# Designing a minibinder against a Solirubrobacter cupin

The target was a cupin domain-containing protein from Solirubrobacter, possibly just one domain of it. Its site combined a stretch of strands with neighbouring loops, across which the binder laid two helices.

Target sequence: MKSFNIFEDASFEYDEEDPEGYRTGYHRLGPLLDGQRMGATVYEILPGQALCPYHWETEEEWLLVLAGEVTLRHPEGEDVLRPGDIVAFPDNPAGAHKTYNQGSEPARMLMWSTKDRAGYCIYPDSDKVLLFAEGAESRRHQLGPEVDYYLDET

Starting binder: GLREEYERSIKLLKGFSDYLERQYEPNAKRLERVQKEYREARKDGDGGSPKRIAELRAKIERLRARLAAIAEFIMYAKRRLKRLEELLEELDDR

Folding the sequences together gives this model.
Amino acid sequence: MKSFNIFEDASFEYDEEDPEGYRTGYHRLGPLLDGQRMGATVYEILPGQALCPYHWETEEEWLLVLAGEVTLRHPEGEDVLRPGDIVAFPDNPAGAHKTYNQGSEPARMLMWSTKDRAGYCIYPDSDKVLLFAEGAESRRHQLGPEVDYYLDET
Amino acid sequence: GLREEYERSIKLLKGFSDYLERQYEPNAKRLERVQKEYREARKDGDGGSPKRIAELRAKIERLRARLAAIAEFIMYAKRRLKRLEELLEELDDR
Repeated sequence: MKSFNIFEDASFEYDEEDPEGYRTGYHRLGPLLDGQRMGATVYEILPGQALCPYHWETEEEWLLVLAGEVTLRHPEGEDVLRPGDIVAFPDNPAGAHKTYNQGSEPARMLMWSTKDRAGYCIYPDSDKVLLFAEGAESRRHQLGPEVDYYLDET
Repeated sequence: GLREEYERSIKLLKGFSDYLERQYEPNAKRLERVQKEYREARKDGDGGSPKRIAELRAKIERLRARLAAIAEFIMYAKRRLKRLEELLEELDDR
């Protein structure tokens, strides 16, 4: 049985192309542990960084804080989450969220979600709707720009 | 607030769904044109290039896939909008 210990491995993967303010470290557990029907990722958010823009999506998502403090923006305001706090993000506008680190120490959290064949990711602050489809994790995150570009033509 | 979030999201999804609906017919007409080119290239079969016939067939498949995707996402958007409107009404339920 493959396993991963989030407390023994401090080395996180960072994407050089992430813009400032959204640089985060990660361990994608699906590929590591052969998980297929659910997504699961351990994130590290350094002080001053956010995981992603404020959004909700048609996939239900959950969050557990592992270390540090995570500021959570949601439709009714903001809360500071501490290790052991768990939040669920419904697959509708009530699940809109942005997680970021206003503290002085790295924050770490586990997030996991359903994986649907297709759906939407909605970004209310930037008036964007991104599409995603089964079969390509990287294309899933980029379907929106290609589809938006193509579909904005009049 | 929560109501405001629903209203913003519903507006965005409606606009996007309407946009997808407007894109369907132009893409369908493009497919018809390529299908006609394909049929004509086959009638020129005495001098027709196998490479050109293969290229047209591939383009037809790409356009069919695009139309299927547009239709699928329209259906998903309409289903989600119906559900969001129901949830918004539940929020208003007195």

Initially, the binder's first helix ran from target Pro75 and Pro93 past Trp56 toward Val129 and Leu131, while its second crossed Tyr120 and Asp91. All structures were computed, and gains or losses in binding were judged by calculation rather than measured. Each step applied mutations to the baseline, the best design so far. Mutated positions below are always the binder's, and their contact partners the target's.

## Step 1: Leu13→Trp, Gln23→Trp, Ala77→Gln

With these mutations in place, predicted binding fell, and the starting design remained the baseline. Leu13 and Ala77 had both rested on target Tyr120, while Gln23 only grazed Glu153. The variant could not be placed reliably, so crowding around Tyr120 was only a plausible explanation.

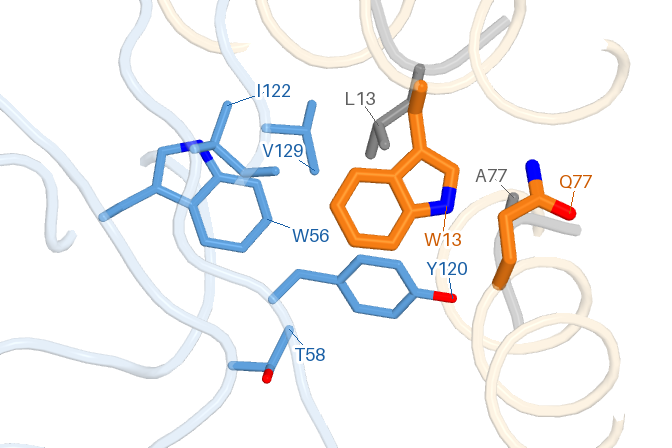
Leu13→Trp and Ala77→Gln near target Trp56 and Tyr120, with old side chains gray, new ones orange and target residues blue. Dashes in these pictures mark polar contacts in a single prediction; the text counts only contacts that most of the models share.

## Step 2: Ala69→Phe, Tyr76→Phe, Ala77→Thr

My read on this set was a large predicted gain in affinity, and it became the baseline. Ala69 had lacked a steady partner, whereas Phe69 reached target Leu131 and His141. Phe76 kept Tyr120 and added Thr58 and Gly119, and Thr77 replaced simple packing with a hydrogen bond to Tyr120. More buried surface and a matched hydroxyl probably helped, though their shares were unresolved.

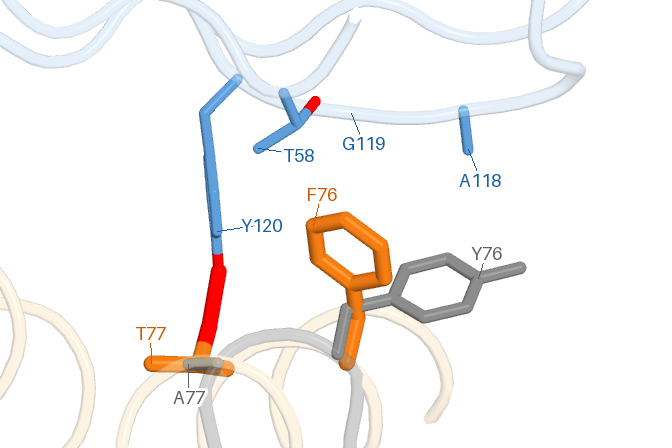
Tyr76→Phe and Ala77→Thr beside target Thr58, Gly119 and Tyr120.

## Step 3: Tyr19→Leu, Phe69→Thr, Phe73→Leu

Assessed with these mutations, the binder was predicted to underperform the baseline. Thr69 lost the packing on target Leu131 and His141, and Leu73 kept Leu131 but lost Tyr120. Leu19, replacing an unengaged tyrosine, merely brushed Val147. The smaller side chains apparently could not span the surface the phenylalanines had covered.

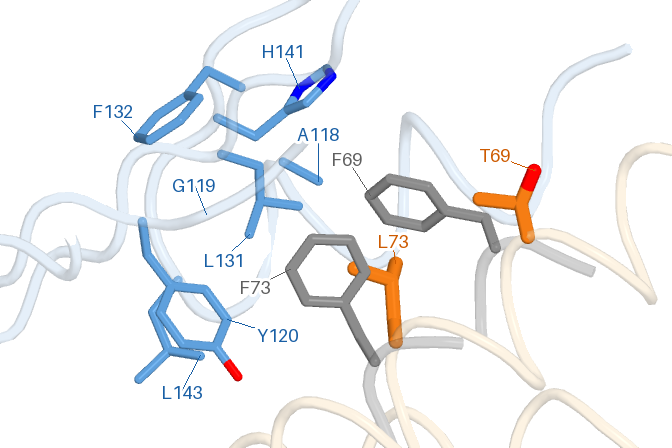
Phe73→Leu and Phe69→Thr near target Tyr120, Leu131 and His141.

## Step 4: Ser9→Thr, Phe73→Tyr, Leu84→Trp

This variant was predicted to bind much more loosely and had no dependable pose. Ser9 had hydrogen-bonded to target Trp56 and, like Leu84, packed against Trp56 and Pro93. Phe73 had lain on Tyr120 and Leu131. Each mutation added bulk at an occupied spot, so any could have interfered.

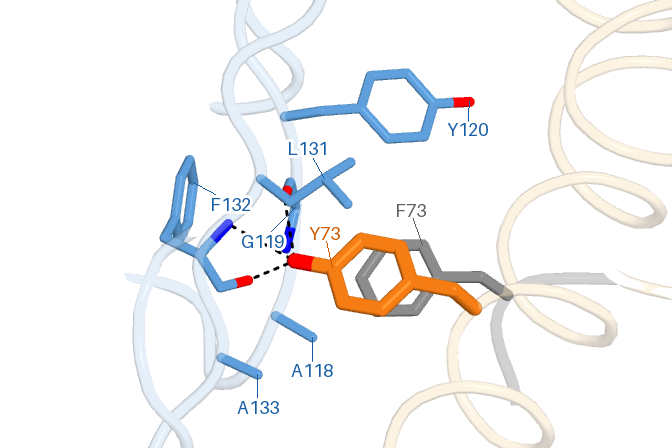
Phe73→Tyr beside target Ala118, Tyr120 and Leu131.

## Step 5: Leu13→Glu, Leu20→Glu, Thr77→Ile

With these substitutions, predicted binding dropped sharply, and the pose became uncertain. Leu13 had packed on target Trp56, Tyr120 and Ile122, a hydrophobic setting likely to disfavor a carboxylate. Isoleucine also lacked the hydroxyl with which Thr77 had bonded to Tyr120. Leu20 had no steady partner.

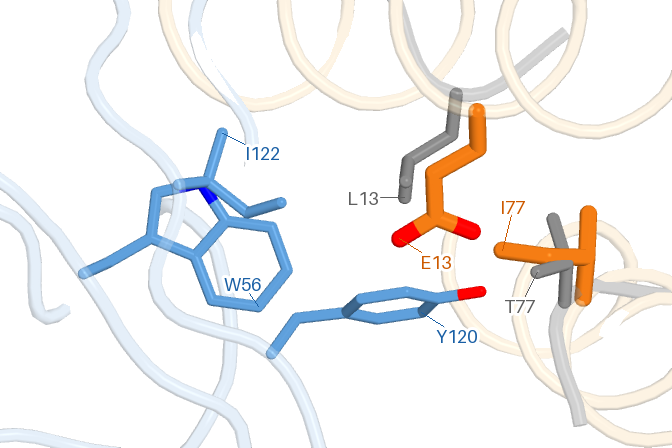
Leu13→Glu and Thr77→Ile, overlaid on the earlier design's pose, near target Trp56, Tyr120 and Ile122.

## Step 6: Phe16→Leu, Tyr19→Gln, Gln23→Glu

I read these mutations as a predicted affinity gain, and they were carried forward. Leu16 kept target Tyr120 and Leu131 while trading Val129 for His141. Positions 19 and 23, previously unengaged, now packed on His141 and formed a salt bridge with Arg139, respectively. Binder Phe69 also reached Ala136 and Arg139, suggesting a closer fit along this edge.

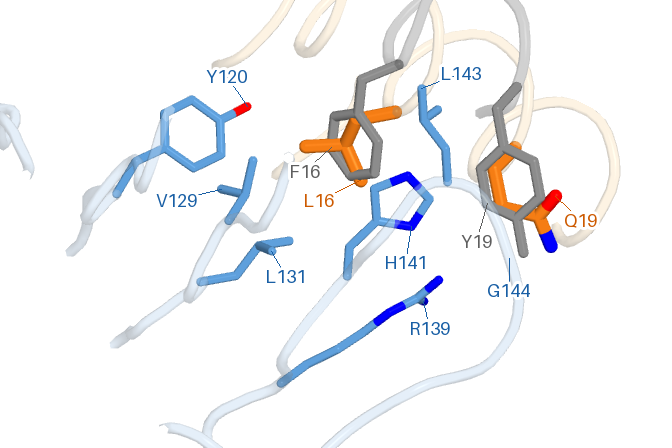
Phe16→Leu and Tyr19→Gln near target Tyr120, Leu131, Arg139 and His141.

## Step 7: Glu5→Leu, Glu23→Arg, Arg80→Ile

On assessment, this binder fell far short of the baseline in predicted binding. Arg23 gave up the salt bridge to target Arg139, whose charge it now shared, and lay against Leu151 and Asp152. Ile80 kept Thr58 but lost Tyr120 and the hydrogen bond to the Asp91 backbone. Leu5 stayed on Pro75 and Pro93 without glutamate's bond to Tyr54. The lost polar pairings probably contributed.

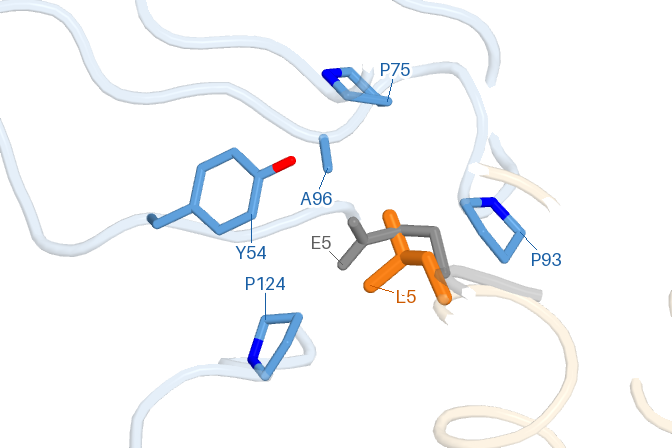
Glu5→Leu among target Tyr54, Pro75 and Pro93.

## Step 8: Glu5→Ala, Leu12→Ile, Ser17→Leu

This variant was predicted to bind more tightly and became the baseline. Ala5 touched only target Pro75, so the Tyr54 bond seemed dispensable. Ile12 kept Asp127 and Val129 but released Lys128 and Leu143, and position 17 remained unengaged.

The benefit may have been indirect. Binder Arg8 left the like-charged target Arg73 and switched its salt bridge from Asp125 to Asp127. Binder Leu16 gained Val129, and binder Thr77 added a backbone hydrogen bond with Tyr120.

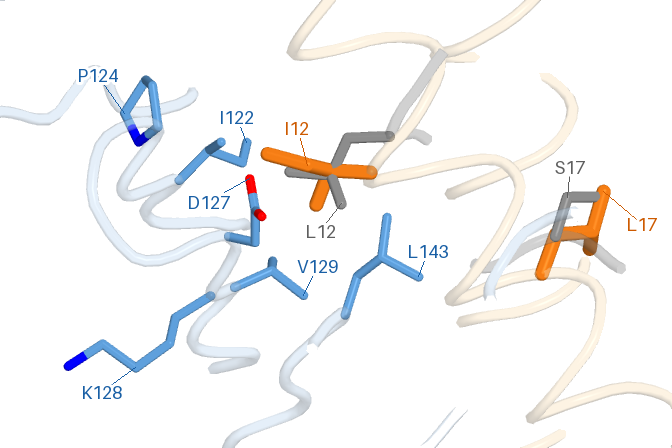
Leu12→Ile and Ser17→Leu, with target Asp127, Val129 and Leu143.

## Step 9: Tyr6→Phe, Ser9→Val, Leu20→Met

With these mutations in place, predicted binding fell steeply. Phe6 and Val9 still packed around target Pro93 but lost the hydrogen bonds to Asn92 and Trp56, respectively. Position 20 remained marginal. The pose shifted and binder Gly1 and Ala5 left Pro75, suggesting that the hydroxyls had helped position the helix.

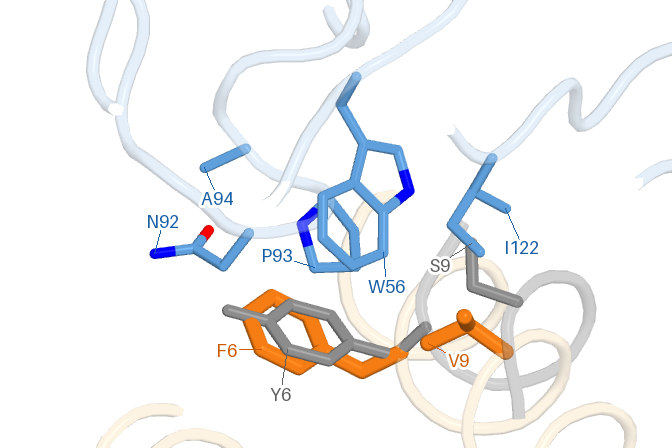
Ser9→Val and Tyr6→Phe beside target Trp56, Asn92 and Pro93.

## Step 10: Arg8→Lys, Lys14→Arg, Phe76→Ile

My read here was no real difference in predicted affinity, and the baseline stood. Lys8 preserved the salt bridge to target Asp127 and added Pro124, while position 14 stayed off the interface. Ile76 lost Gly119 but kept Tyr120, so a ring seemed optional there.

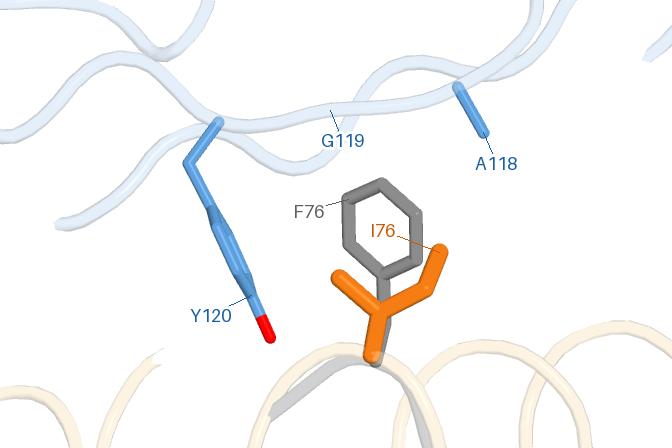
Phe76→Ile beside target Gly119 and Tyr120.

## Step 11: Lys11→Glu, Ile12→Tyr, Arg80→Gln

Assessed with this set, the binder was predicted to trail the baseline. Tyr12 added target Ile122 and Leu143 and hydrogen-bonded to the Asp127 and Val129 backbones. However, binder Leu16 lost Leu131 and His141, and binder Gln19 lost His141. Gln80 no longer bonded to Asp91, and Glu11 gave up only a glancing touch on Leu143. The tyrosine may have gained contacts at its neighbours' expense.

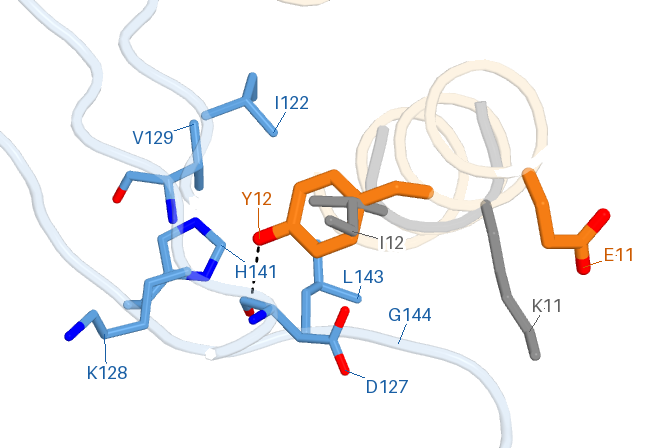
Ile12→Tyr and Lys11→Glu near target Asp127, Val129 and Leu143.

## Step 12: Ile12→Tyr, Lys14→Val, Arg80→Thr

This combination was predicted to bind far more loosely. Tyr12 again bonded to the target backbone, now including His141, and binder Leu16 again lost Leu131 and His141. Thr80 hydrogen-bonded to Tyr120 but abandoned Thr58 and Asp91, although binder Arg83 picked up the latter. Val14 touched nothing steadily. Since both Tyr12 variants also lacked Arg80, the two effects could not be separated.

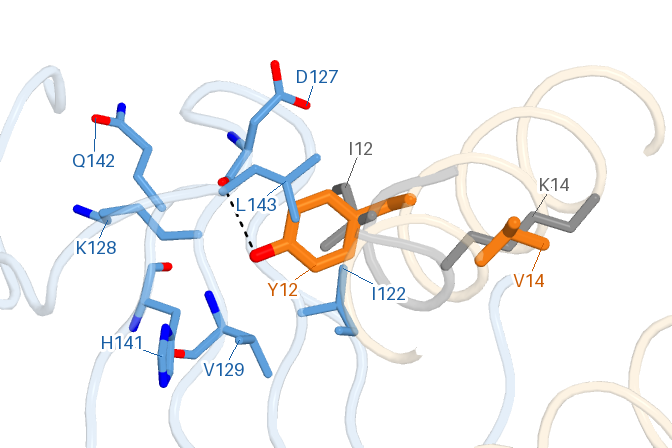
Ile12→Tyr and Lys14→Val, with target Asp127, Val129 and His141.

## Step 13: Lys11→Glu, Glu72→Phe, Leu87→Glu

With these mutations, predicted binding stayed about level, and none was kept. Phe72 turned a faint contact with target Ala118 into packing, Glu87 loosened the contact with Asn92, and binder Arg83 paired with Asp91. Position 11 still only skimmed Leu143, making Lys11→Glu an unlikely cause of the step 11 loss.

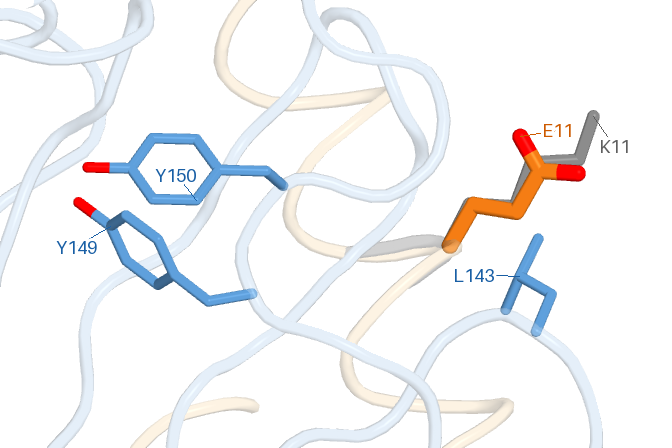
Lys11→Glu near target Leu143 and Tyr149.

## Step 14: Ala5→Ser, Gly15→Ala, Leu16→Glu

I read this set as a predicted loss in affinity. Ser5 added a hydrogen bond to the target Pro93 backbone, and position 15 stayed peripheral. Glu16 bonded to His141 but left Tyr120, and placing its charge against Val129 and Leu131 probably cost more than that bond returned.

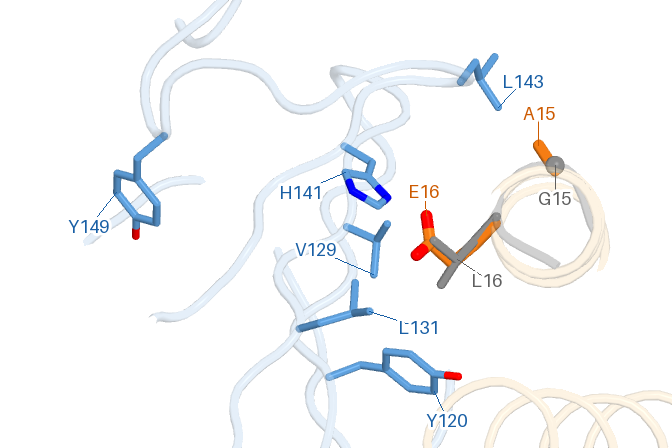
Leu16→Glu and Gly15→Ala near target Tyr120, Val129, Leu131 and His141.

## Step 15: Ile12→Leu, Leu16→His, Phe76→Ile

On assessment, the binder was predicted to underperform the baseline by a wide margin. Leu12 and His16 both lost target Val129, and Ile76 lost Gly119. Binder Thr77 and Arg80 also shed contacts with Tyr120. Ile76 had been tolerated in step 10 and Leu12 in earlier baselines, leaving the polar histidine as the likeliest cause.

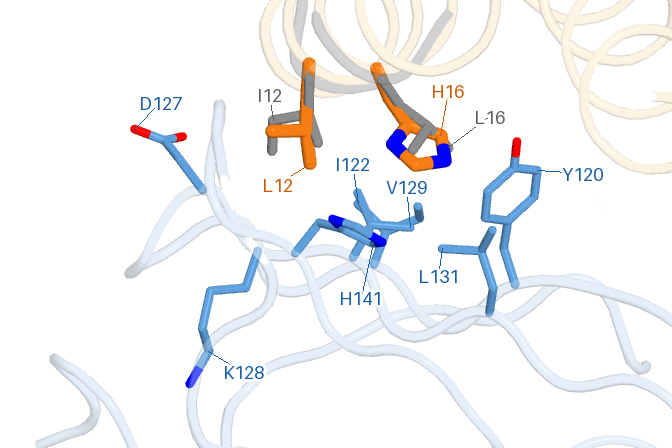
Ile12→Leu and Leu16→His around target Tyr120, Val129 and Leu131.

## Step 16: Leu16→Tyr, Phe69→Ile, Thr77→Asp

This variant was predicted to bind much more weakly. Tyr16 bonded to target His141 but left Tyr120, and Asp77 lost threonine's hydrogen bonds to that residue. Ile69 only brushed Arg139, where phenylalanine had also covered Leu131, Ala133 and Ala136. Binder Glu23 lost its salt bridge too, so the damage appeared widespread.

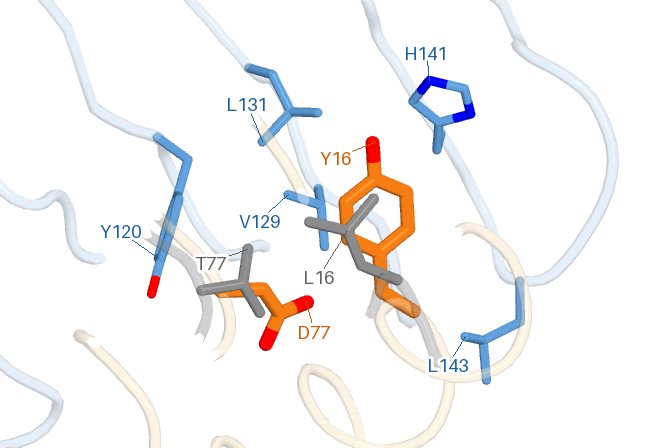
Leu16→Tyr and Thr77→Asp near target Tyr120, Leu131 and His141.

## Step 17: Phe73→Gln, Arg80→Ala, Leu84→Thr

With these mutations in place, predicted binding dropped heavily and no trustworthy pose emerged. Phe73 had covered target Tyr120 and Leu131, Arg80 had reached Thr58, Tyr120 and Asp91, and Leu84 had met Trp56 and Pro93. Smaller or more polar replacements probably left the second helix poorly supported.

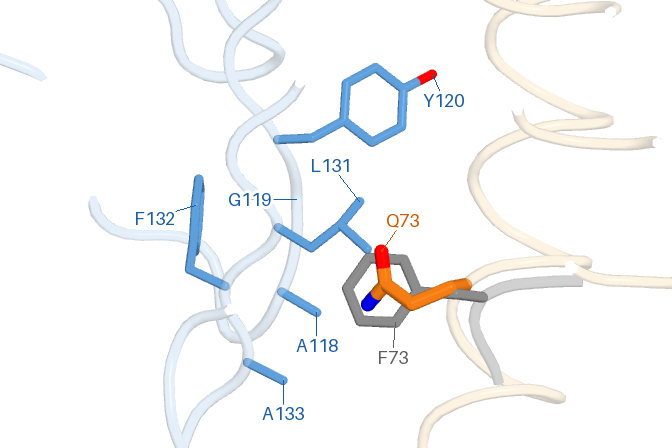
Phe73→Gln beside target Ala118, Tyr120 and Leu131.

## The final design

The best design came from step 8 and carried the mutations of steps 2, 6 and 8. Its modelled interface was confident, and its predicted binding far exceeded that of the start.

Final binder: GLREAYERSIKILKGLLDQLEREYEPNAKRLERVQKEYREARKDGDGGSPKRIAELRAKIERLRARLAFIAEFIMFTKRRLKRLEELLEELDDR

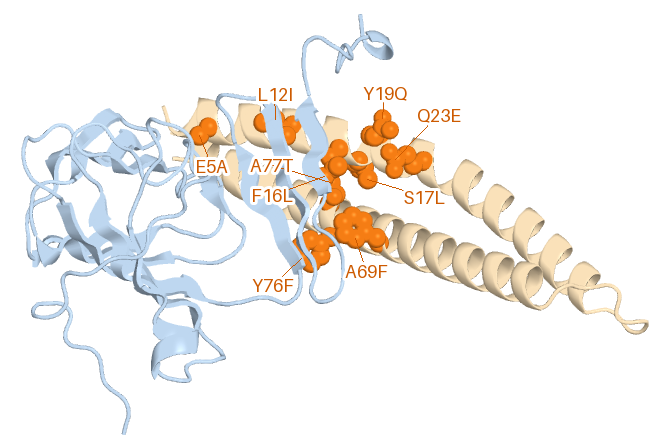
The whole final complex, with the target pale blue, the binder pale orange and side chains that differ from the start as orange spheres.

## What this target wants

Because mutations came in groups, these preferences were inferences. The predictions favored hydrophobic cover over target Tyr120, Val129 and Leu131, supplied by binder Ile12, Leu13, Leu16, Phe69 and Phe73. Binder position 76 accepted phenylalanine or isoleucine, Leu84 suited target Trp56 and Pro93, and alanine sufficed at position 5.

Around that core, they favored specific polar pairs: binder Tyr6 with target Asn92, Ser9 with Trp56, Thr77 with Tyr120, Arg80 with the Asp91 backbone, Glu23 with Arg139, and a positive residue at position 8 with Asp127.

They disfavored charged or polar side chains at binder position 16, glutamate or tryptophan at 13, tyrosine at 12, and every replacement tried for Ser9, Phe69, Phe73, Thr77, Arg80 or Leu84. New hydrogen bonds did not rescue predicted binding when the core packing was disturbed.